# Side-chain replacements in a minibinder against a PPOX class enzyme

The target is a PPOX class probable F420-dependent enzyme, or possibly one domain of it. The site spans helices, strands and loops, and mixes charged with hydrophobic side chains.

Target sequence: MAAIPEAFHDLFEKRTFAHVATLMGDDTPQVTPVWVDYDSDRDRLLLNTVRGRLKERNLQRNPKVGVSMTDPEDPYRFLSVRGEVDAMVEDGAVDHIDELARRYMDVDEYPNKENEEGARVIVEIRPDHVATS

Starting binder, 72 residues: SEELKRTIEELRRLYRRAKAGATEPDKDQLDAADKAIMMLESKEKGRGAKEFPDSSLAANARSFLEDLIAKQ

All structures, and all judgments of whether binding rises, falls or holds, are computed rather than measured.

## 1. Met39Ile + Ala49Asp

The predicted grip of the Met39Ile + Ala49Asp variant on the target loosens relative to the start. The pair puts a branched side chain in helix 2 and a negative charge in the following loop. Neither design can be placed reliably on the target, so contacts offer no explanation.

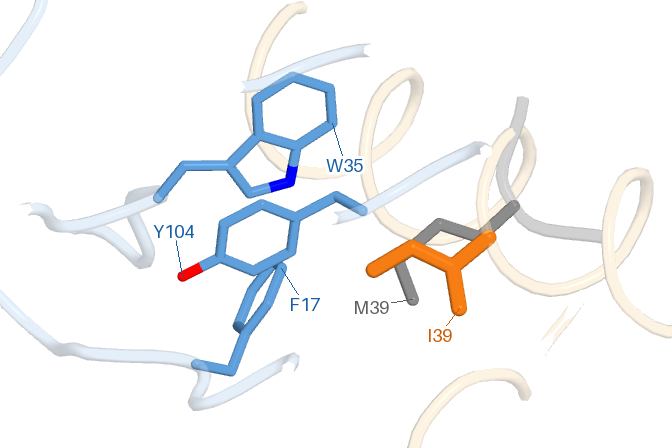
Met39Ile, with the old side chain in gray, the new in orange, and target Phe17, Trp35 and Tyr104 in blue. Each close-up shows one of several predicted models, with close polar atoms joined by dashes; some don't hold up in repeat predictions, and the text doesn't count them.

## 2. Ala32Met

If Ala32Met is made in the starting binder, predicted binding goes down. This helix 2 position may have little room for a long side chain, but the binding geometry remains uncertain.

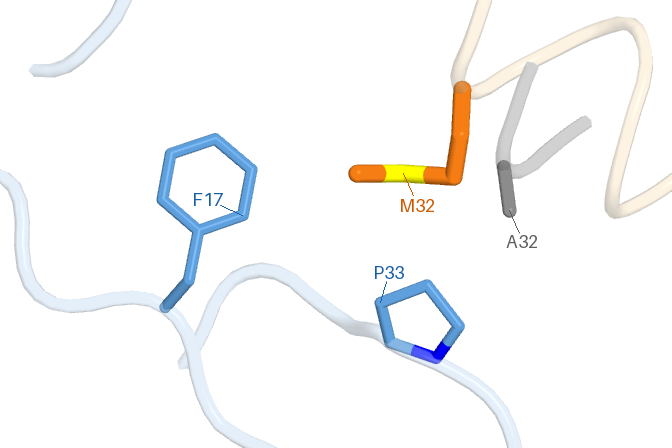
Ala32Met with target Phe17 and Pro33.

## 3. Lys35Val + Ala49Asp

What Lys35Val + Ala49Asp does to modelled binding is weaken it. Helix 2 loses a positive charge and the loop gains a negative one. Without a dependable complex or separate tests, neither replacement can be blamed.

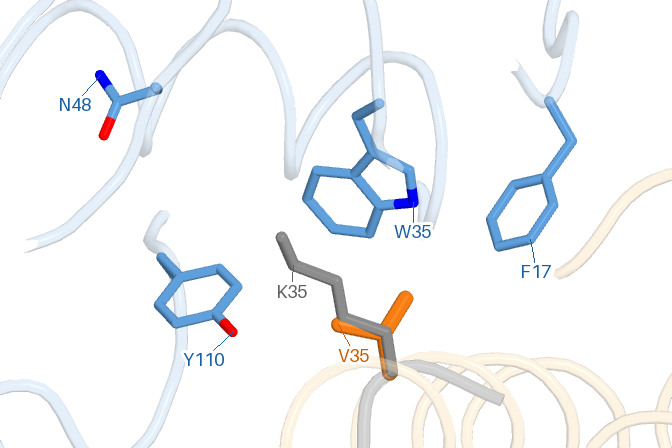
Lys35Val with target Phe17, Trp35, Asn48 and Tyr110.

## 4. Ala32Val + Ala49Met

The computed grip of the Ala32Val + Ala49Met variant loosens. Both replacements add hydrophobic bulk, in helix 2 and the loop, but placement is too uncertain to reveal a cause. The start remains the running best.

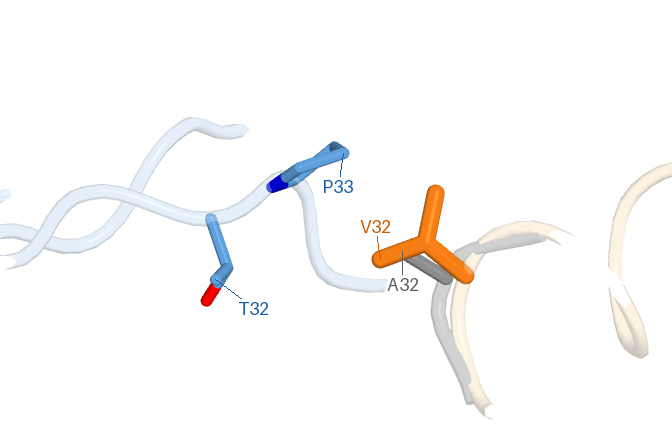
Ala32Val with target Thr32 and Pro33.

## 5. Arg47Leu + Asn60Leu

With Arg47Leu + Asn60Leu, predicted binding goes up. The binder now adopts a well-defined position, with loop residue Leu47 grazing target Met105, Asp106 and Val107, and Leu60 in helix 3 brushing target Pro33. Leucine may suit these partly nonpolar surfaces, although the contacts are light and the two effects cannot be separated. Both replacements are carried forward.

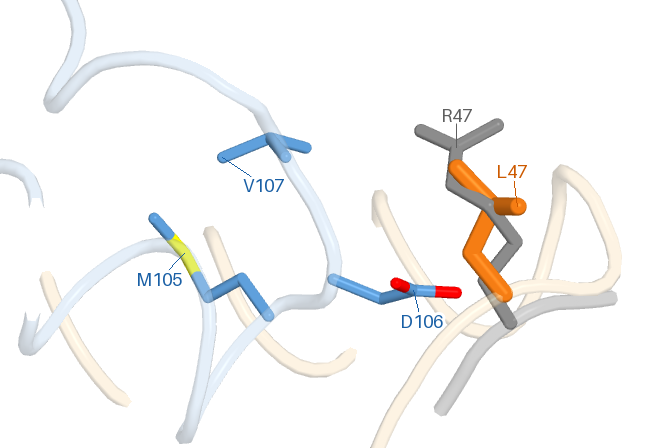
Arg47Leu with target Met105, Asp106 and Val107.

## 6. Met38Asn

Met38Asn is predicted to weaken binding greatly. In the running best, Met38 of helix 2 rests against target Met105, Tyr110 and Pro111, whereas the variant has no reliable placement. A short, polar asparagine probably cannot cover this hydrophobic patch.

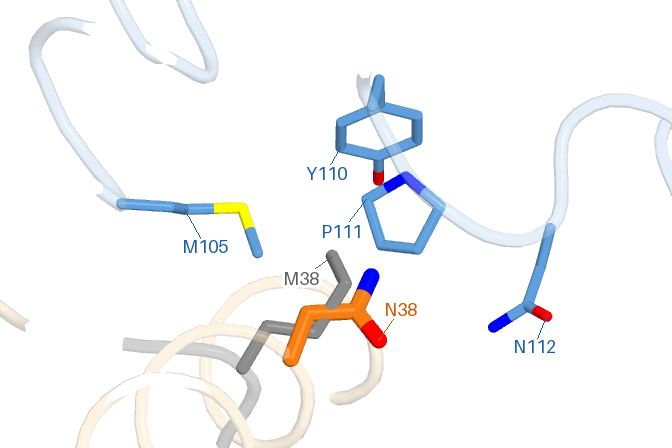
Met38Asn with target Met105, Tyr110, Pro111 and Asn112.

## 7. Pro25Asp

The modelled grip of the Pro25Asp variant tightens substantially. Pro25, early in helix 2, only skims target Leu54; Asp25 packs against it and forms a salt bridge with target Arg57. Binder Glu24 loses its own bridge to Arg57, while binder Asp31 gains a hydrogen bond to target Tyr110. Position 25 thus appears the better place from which to pair with the arginine. This variant becomes the running best.

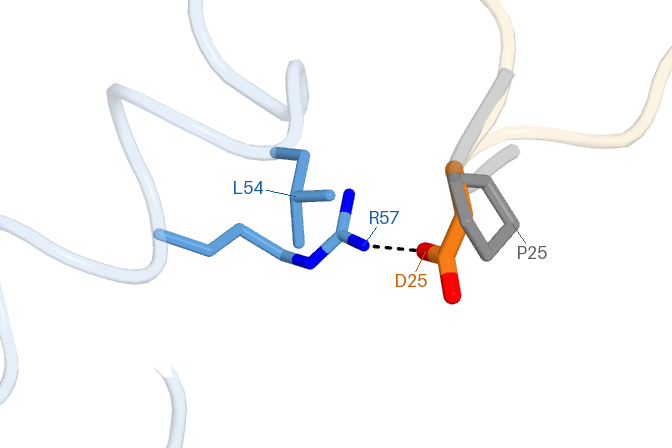
Pro25Asp with target Leu54 and Arg57.

## 8. Glu24Arg

If Glu24Arg is added, predicted binding stays about the same. In helix 2, Glu24 lies near the similarly charged target Glu117; Arg24 instead lies against target Arg57. One repulsion seems to be traded for another, and the running best keeps Glu24.

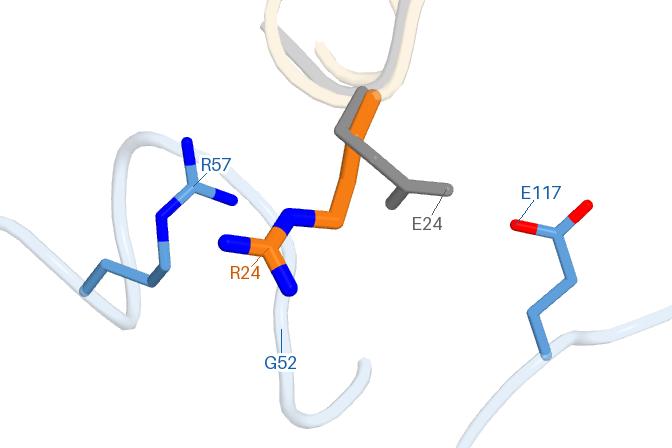
Glu24Arg with target Gly52, Arg57 and Glu117.

## 9. Asp28Asn

The computed effect of Asp28Asn is to weaken binding sharply. Asp28 in helix 2 hydrogen-bonds to target Gln30 and the backbone of target Lys55, and also packs and forms a salt bridge with that lysine. Asparagine is similar in size but neutral, and the variant lacks a dependable fit, suggesting that the charge matters.

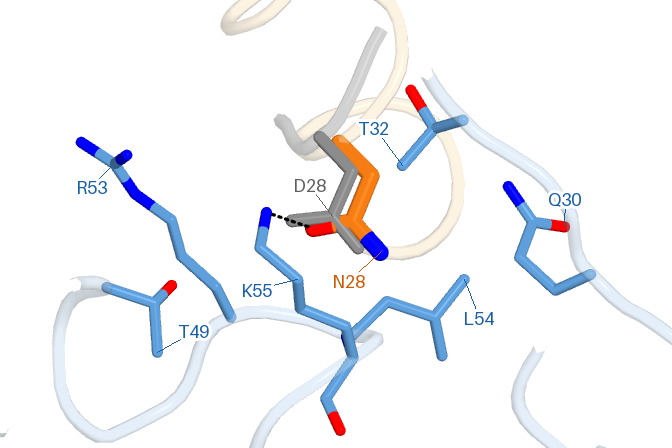
Asp28Asn with target Gln30, Thr32, Leu54 and Lys55.

## 10. Gly48Ala

The predicted grip of the Gly48Ala variant loosens. The backbone of loop residue Gly48 hydrogen-bonds to target Asp106, whereas Ala48 makes only glancing contact with target Arg15 and Asp106. Glycine's conformational freedom may be what allows the bond.

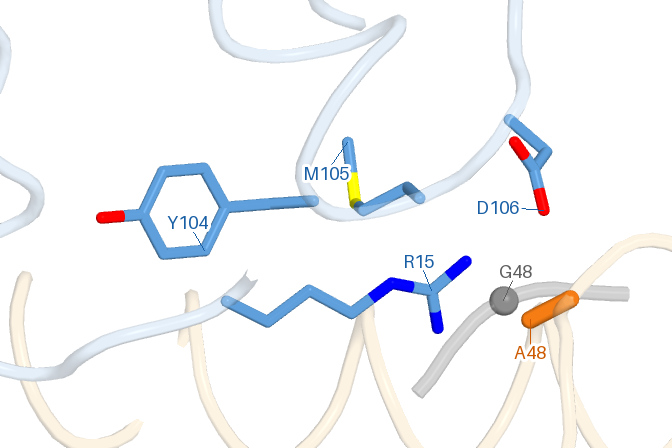
Gly48Ala with target Arg15, Tyr104, Met105 and Asp106.

## 11. Asp28Trp + Met38Leu

With Asp28Trp + Met38Leu, modelled binding drops steeply. Helix 2 loses the carboxylate paired with target Lys55 and the methionine lying on target Met105, Tyr110 and Pro111, and no trustworthy complex emerges. Step 9 suggests that losing Asp28 could suffice, so the effect of Leu38 is unknown.

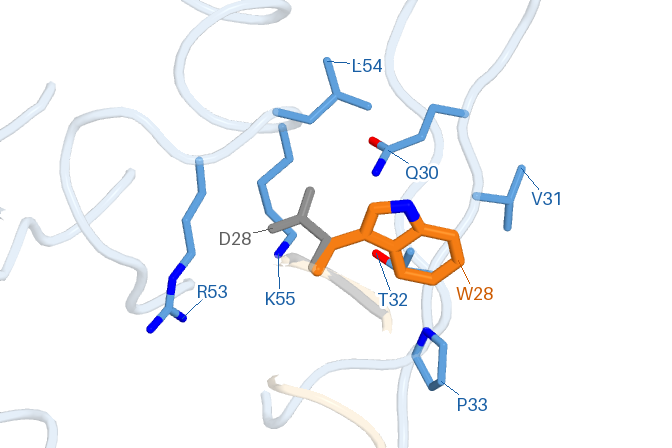
Asp28Trp, overlaid on the earlier design's pose, with target Gln30, Thr32, Pro33 and Lys55.

## 12. Lys35Gln + Ala49Pro

Lys35Gln + Ala49Pro is expected to weaken binding greatly. In helix 2, Gln35 keeps the lysine's hydrogen bond to target Tyr110 and removes a positive charge near target Arg53 and Arg120, but no longer packs against target Trp35. In the loop, Pro49 sits closer against target Arg15 than alanine does. Binder Asp28 gains packing with target Leu54, while binder Asp31 loses its bond to Tyr110. The lost contacts or proline's rigidity may outweigh the gains; this step isolates neither.

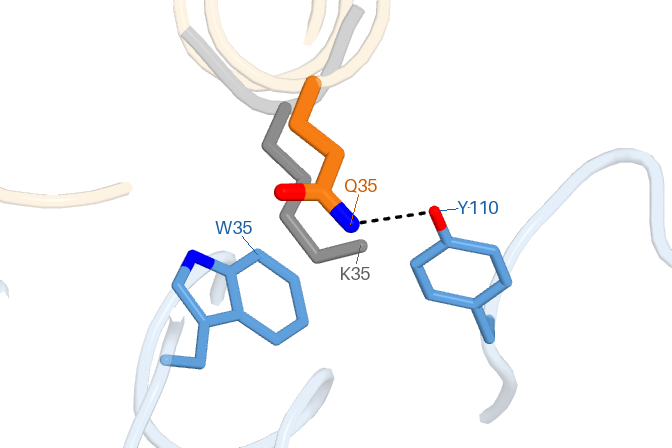
Lys35Gln with target Trp35 and Tyr110.

## 13. Asp28Glu

The computed grip of the Asp28Glu variant loosens severely. Glu28 retains the interactions with target Lys55 and reaches target Thr32 and the Leu54 backbone, and binder Lys35 is no longer close to target Arg53. The hydrogen bond to target Gln30, however, disappears. These contacts hardly explain so large a loss, but together with step 9 they suggest that aspartate's length matters alongside its charge.

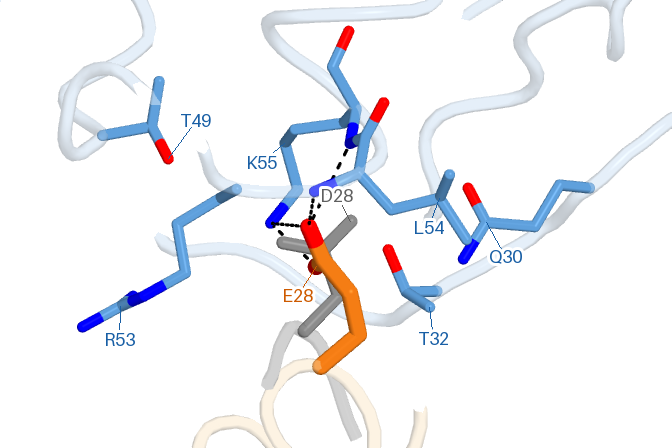
Asp28Glu with target Gln30, Thr32, Leu54 and Lys55.

## 14. Phe52Val

If Phe52Val is made, predicted binding goes up. Loop residue Phe52 leans on target Arg15 and Pro72, which valine scarcely reaches. New packing appears elsewhere, as binder Lys27, Lys35 and Ala49 meet target Glu117, Tyr110 and Arg15, respectively. The smaller side chain may let the rest of the binder settle more closely. Val52 joins the running best.

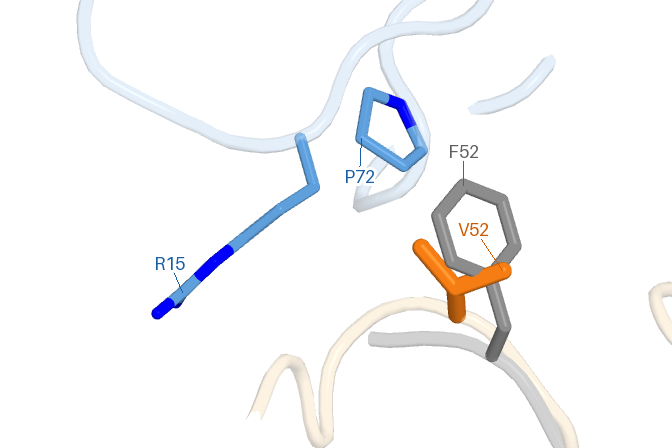
Phe52Val with target Arg15 and Pro72.

## 15. Asp28Gln + Leu60Tyr

What Asp28Gln + Leu60Tyr does to modelled binding is weaken it drastically. The pair removes the charge facing target Lys55 and enlarges helix 3 residue Leu60, which by now nestles against target Phe17 and Pro33. The binder's placement becomes uncertain. The loss fits the other replacements at position 28, leaving tyrosine's share unresolved.

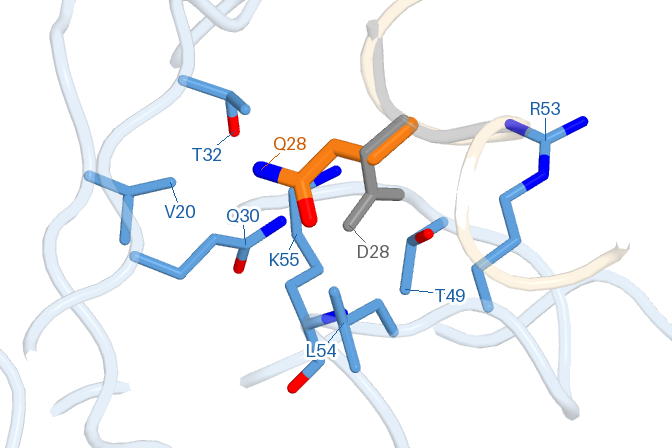
Asp28Gln, overlaid on the earlier design's pose, with target Gln30, Thr32, Leu54 and Lys55.

## 16. Glu24Lys

The predicted grip of the Glu24Lys variant neither tightens nor loosens appreciably. Both side chains only graze target Gly52 and Arg57. Binder positions 24 and 27 lose light contact and packing, respectively, with target Glu117, while binder Lys35 escapes the like charge of target Arg53. As in step 8, position 24 appears tolerant of charge reversal, and Glu24 stays.

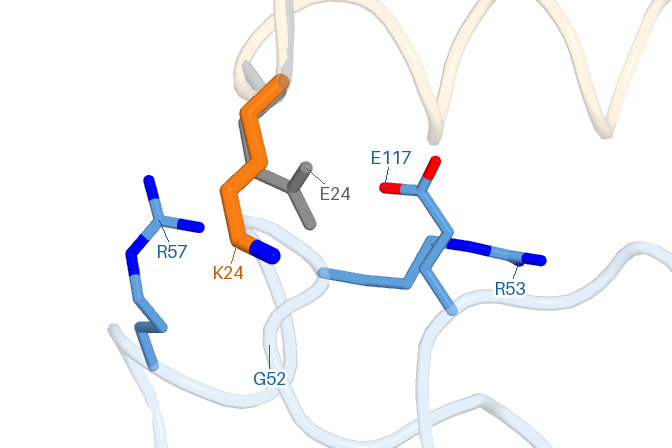
Glu24Lys with target Gly52, Arg53, Arg57 and Glu117.

## 17. Ser42Thr

With Ser42Thr, computed binding goes down. Both residues pack from helix 2 against target Met105, but only serine hydrogen-bonds to its backbone. Binder Met39 gains packing with target Arg15 and Met105, while binder Lys27 loses it with target Glu117. Threonine's extra methyl group may turn the hydroxyl away from its partner, and the running best keeps Ser42.

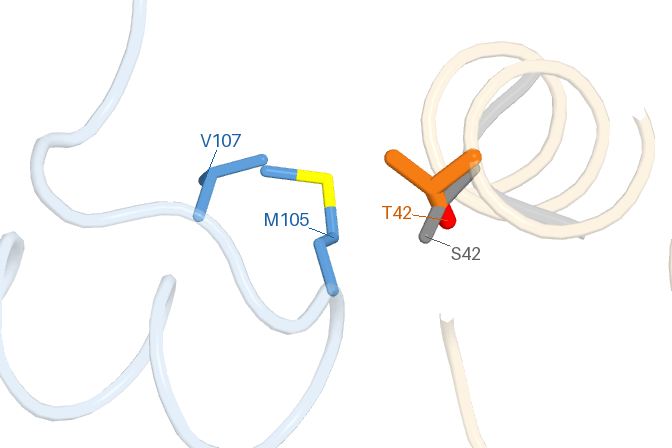
Ser42Thr with target Met105 and Val107.

## The best design and the target's preferences

The best design carries Pro25Asp + Arg47Leu + Phe52Val + Asn60Leu and is predicted to bind far better than the start, through a confidently modelled interface.

Final sequence: SEELKRTIEELRRLYRRAKAGATEDDKDQLDAADKAIMMLESKEKGLGAKEVPDSSLAALARSFLEDLIAKQ

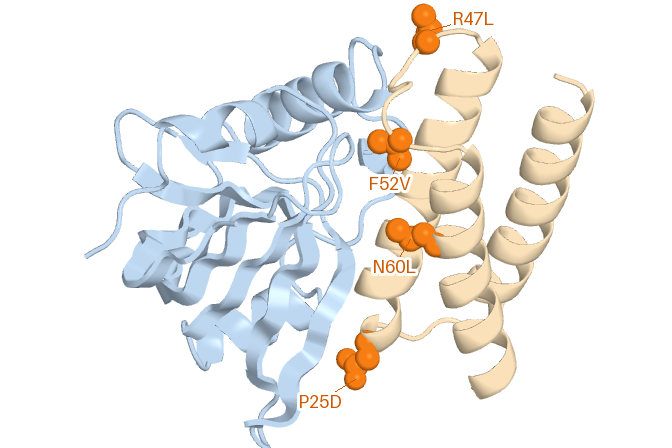
The whole final complex, with the target in pale blue, the binder in pale orange and side chains that differ from the start as orange spheres.

The predictions favor an interface carried mainly by binder helix 2, where Asp25, Asp28 and Asp31 pair with target Arg57, Lys55 and Arg53, respectively, and binder Lys27 pairs with target Glu117. Further along, the long side chains of binder Lys35, Met38 and Met39 cover a surface including target Trp35, Tyr104, Met105 and Tyr110. Small binder residues supply hydrogen bonds at Ser42 and Gly48. In helix 3, hydrophobic Leu57, Leu60 and Phe64 cover target Phe17 and Pro33. In the binder's loop, Glu51 pairs with target Arg15, and valine is preferred to phenylalanine at position 52. Several of these roles rest on the modelled structure alone.

The predictions argue most strongly against changing the charge or length of binder Asp28, or placing a short polar residue at position 38. They also disfavor added bulk at binder positions 32, 42 and 48, whereas position 24 accepts either charge.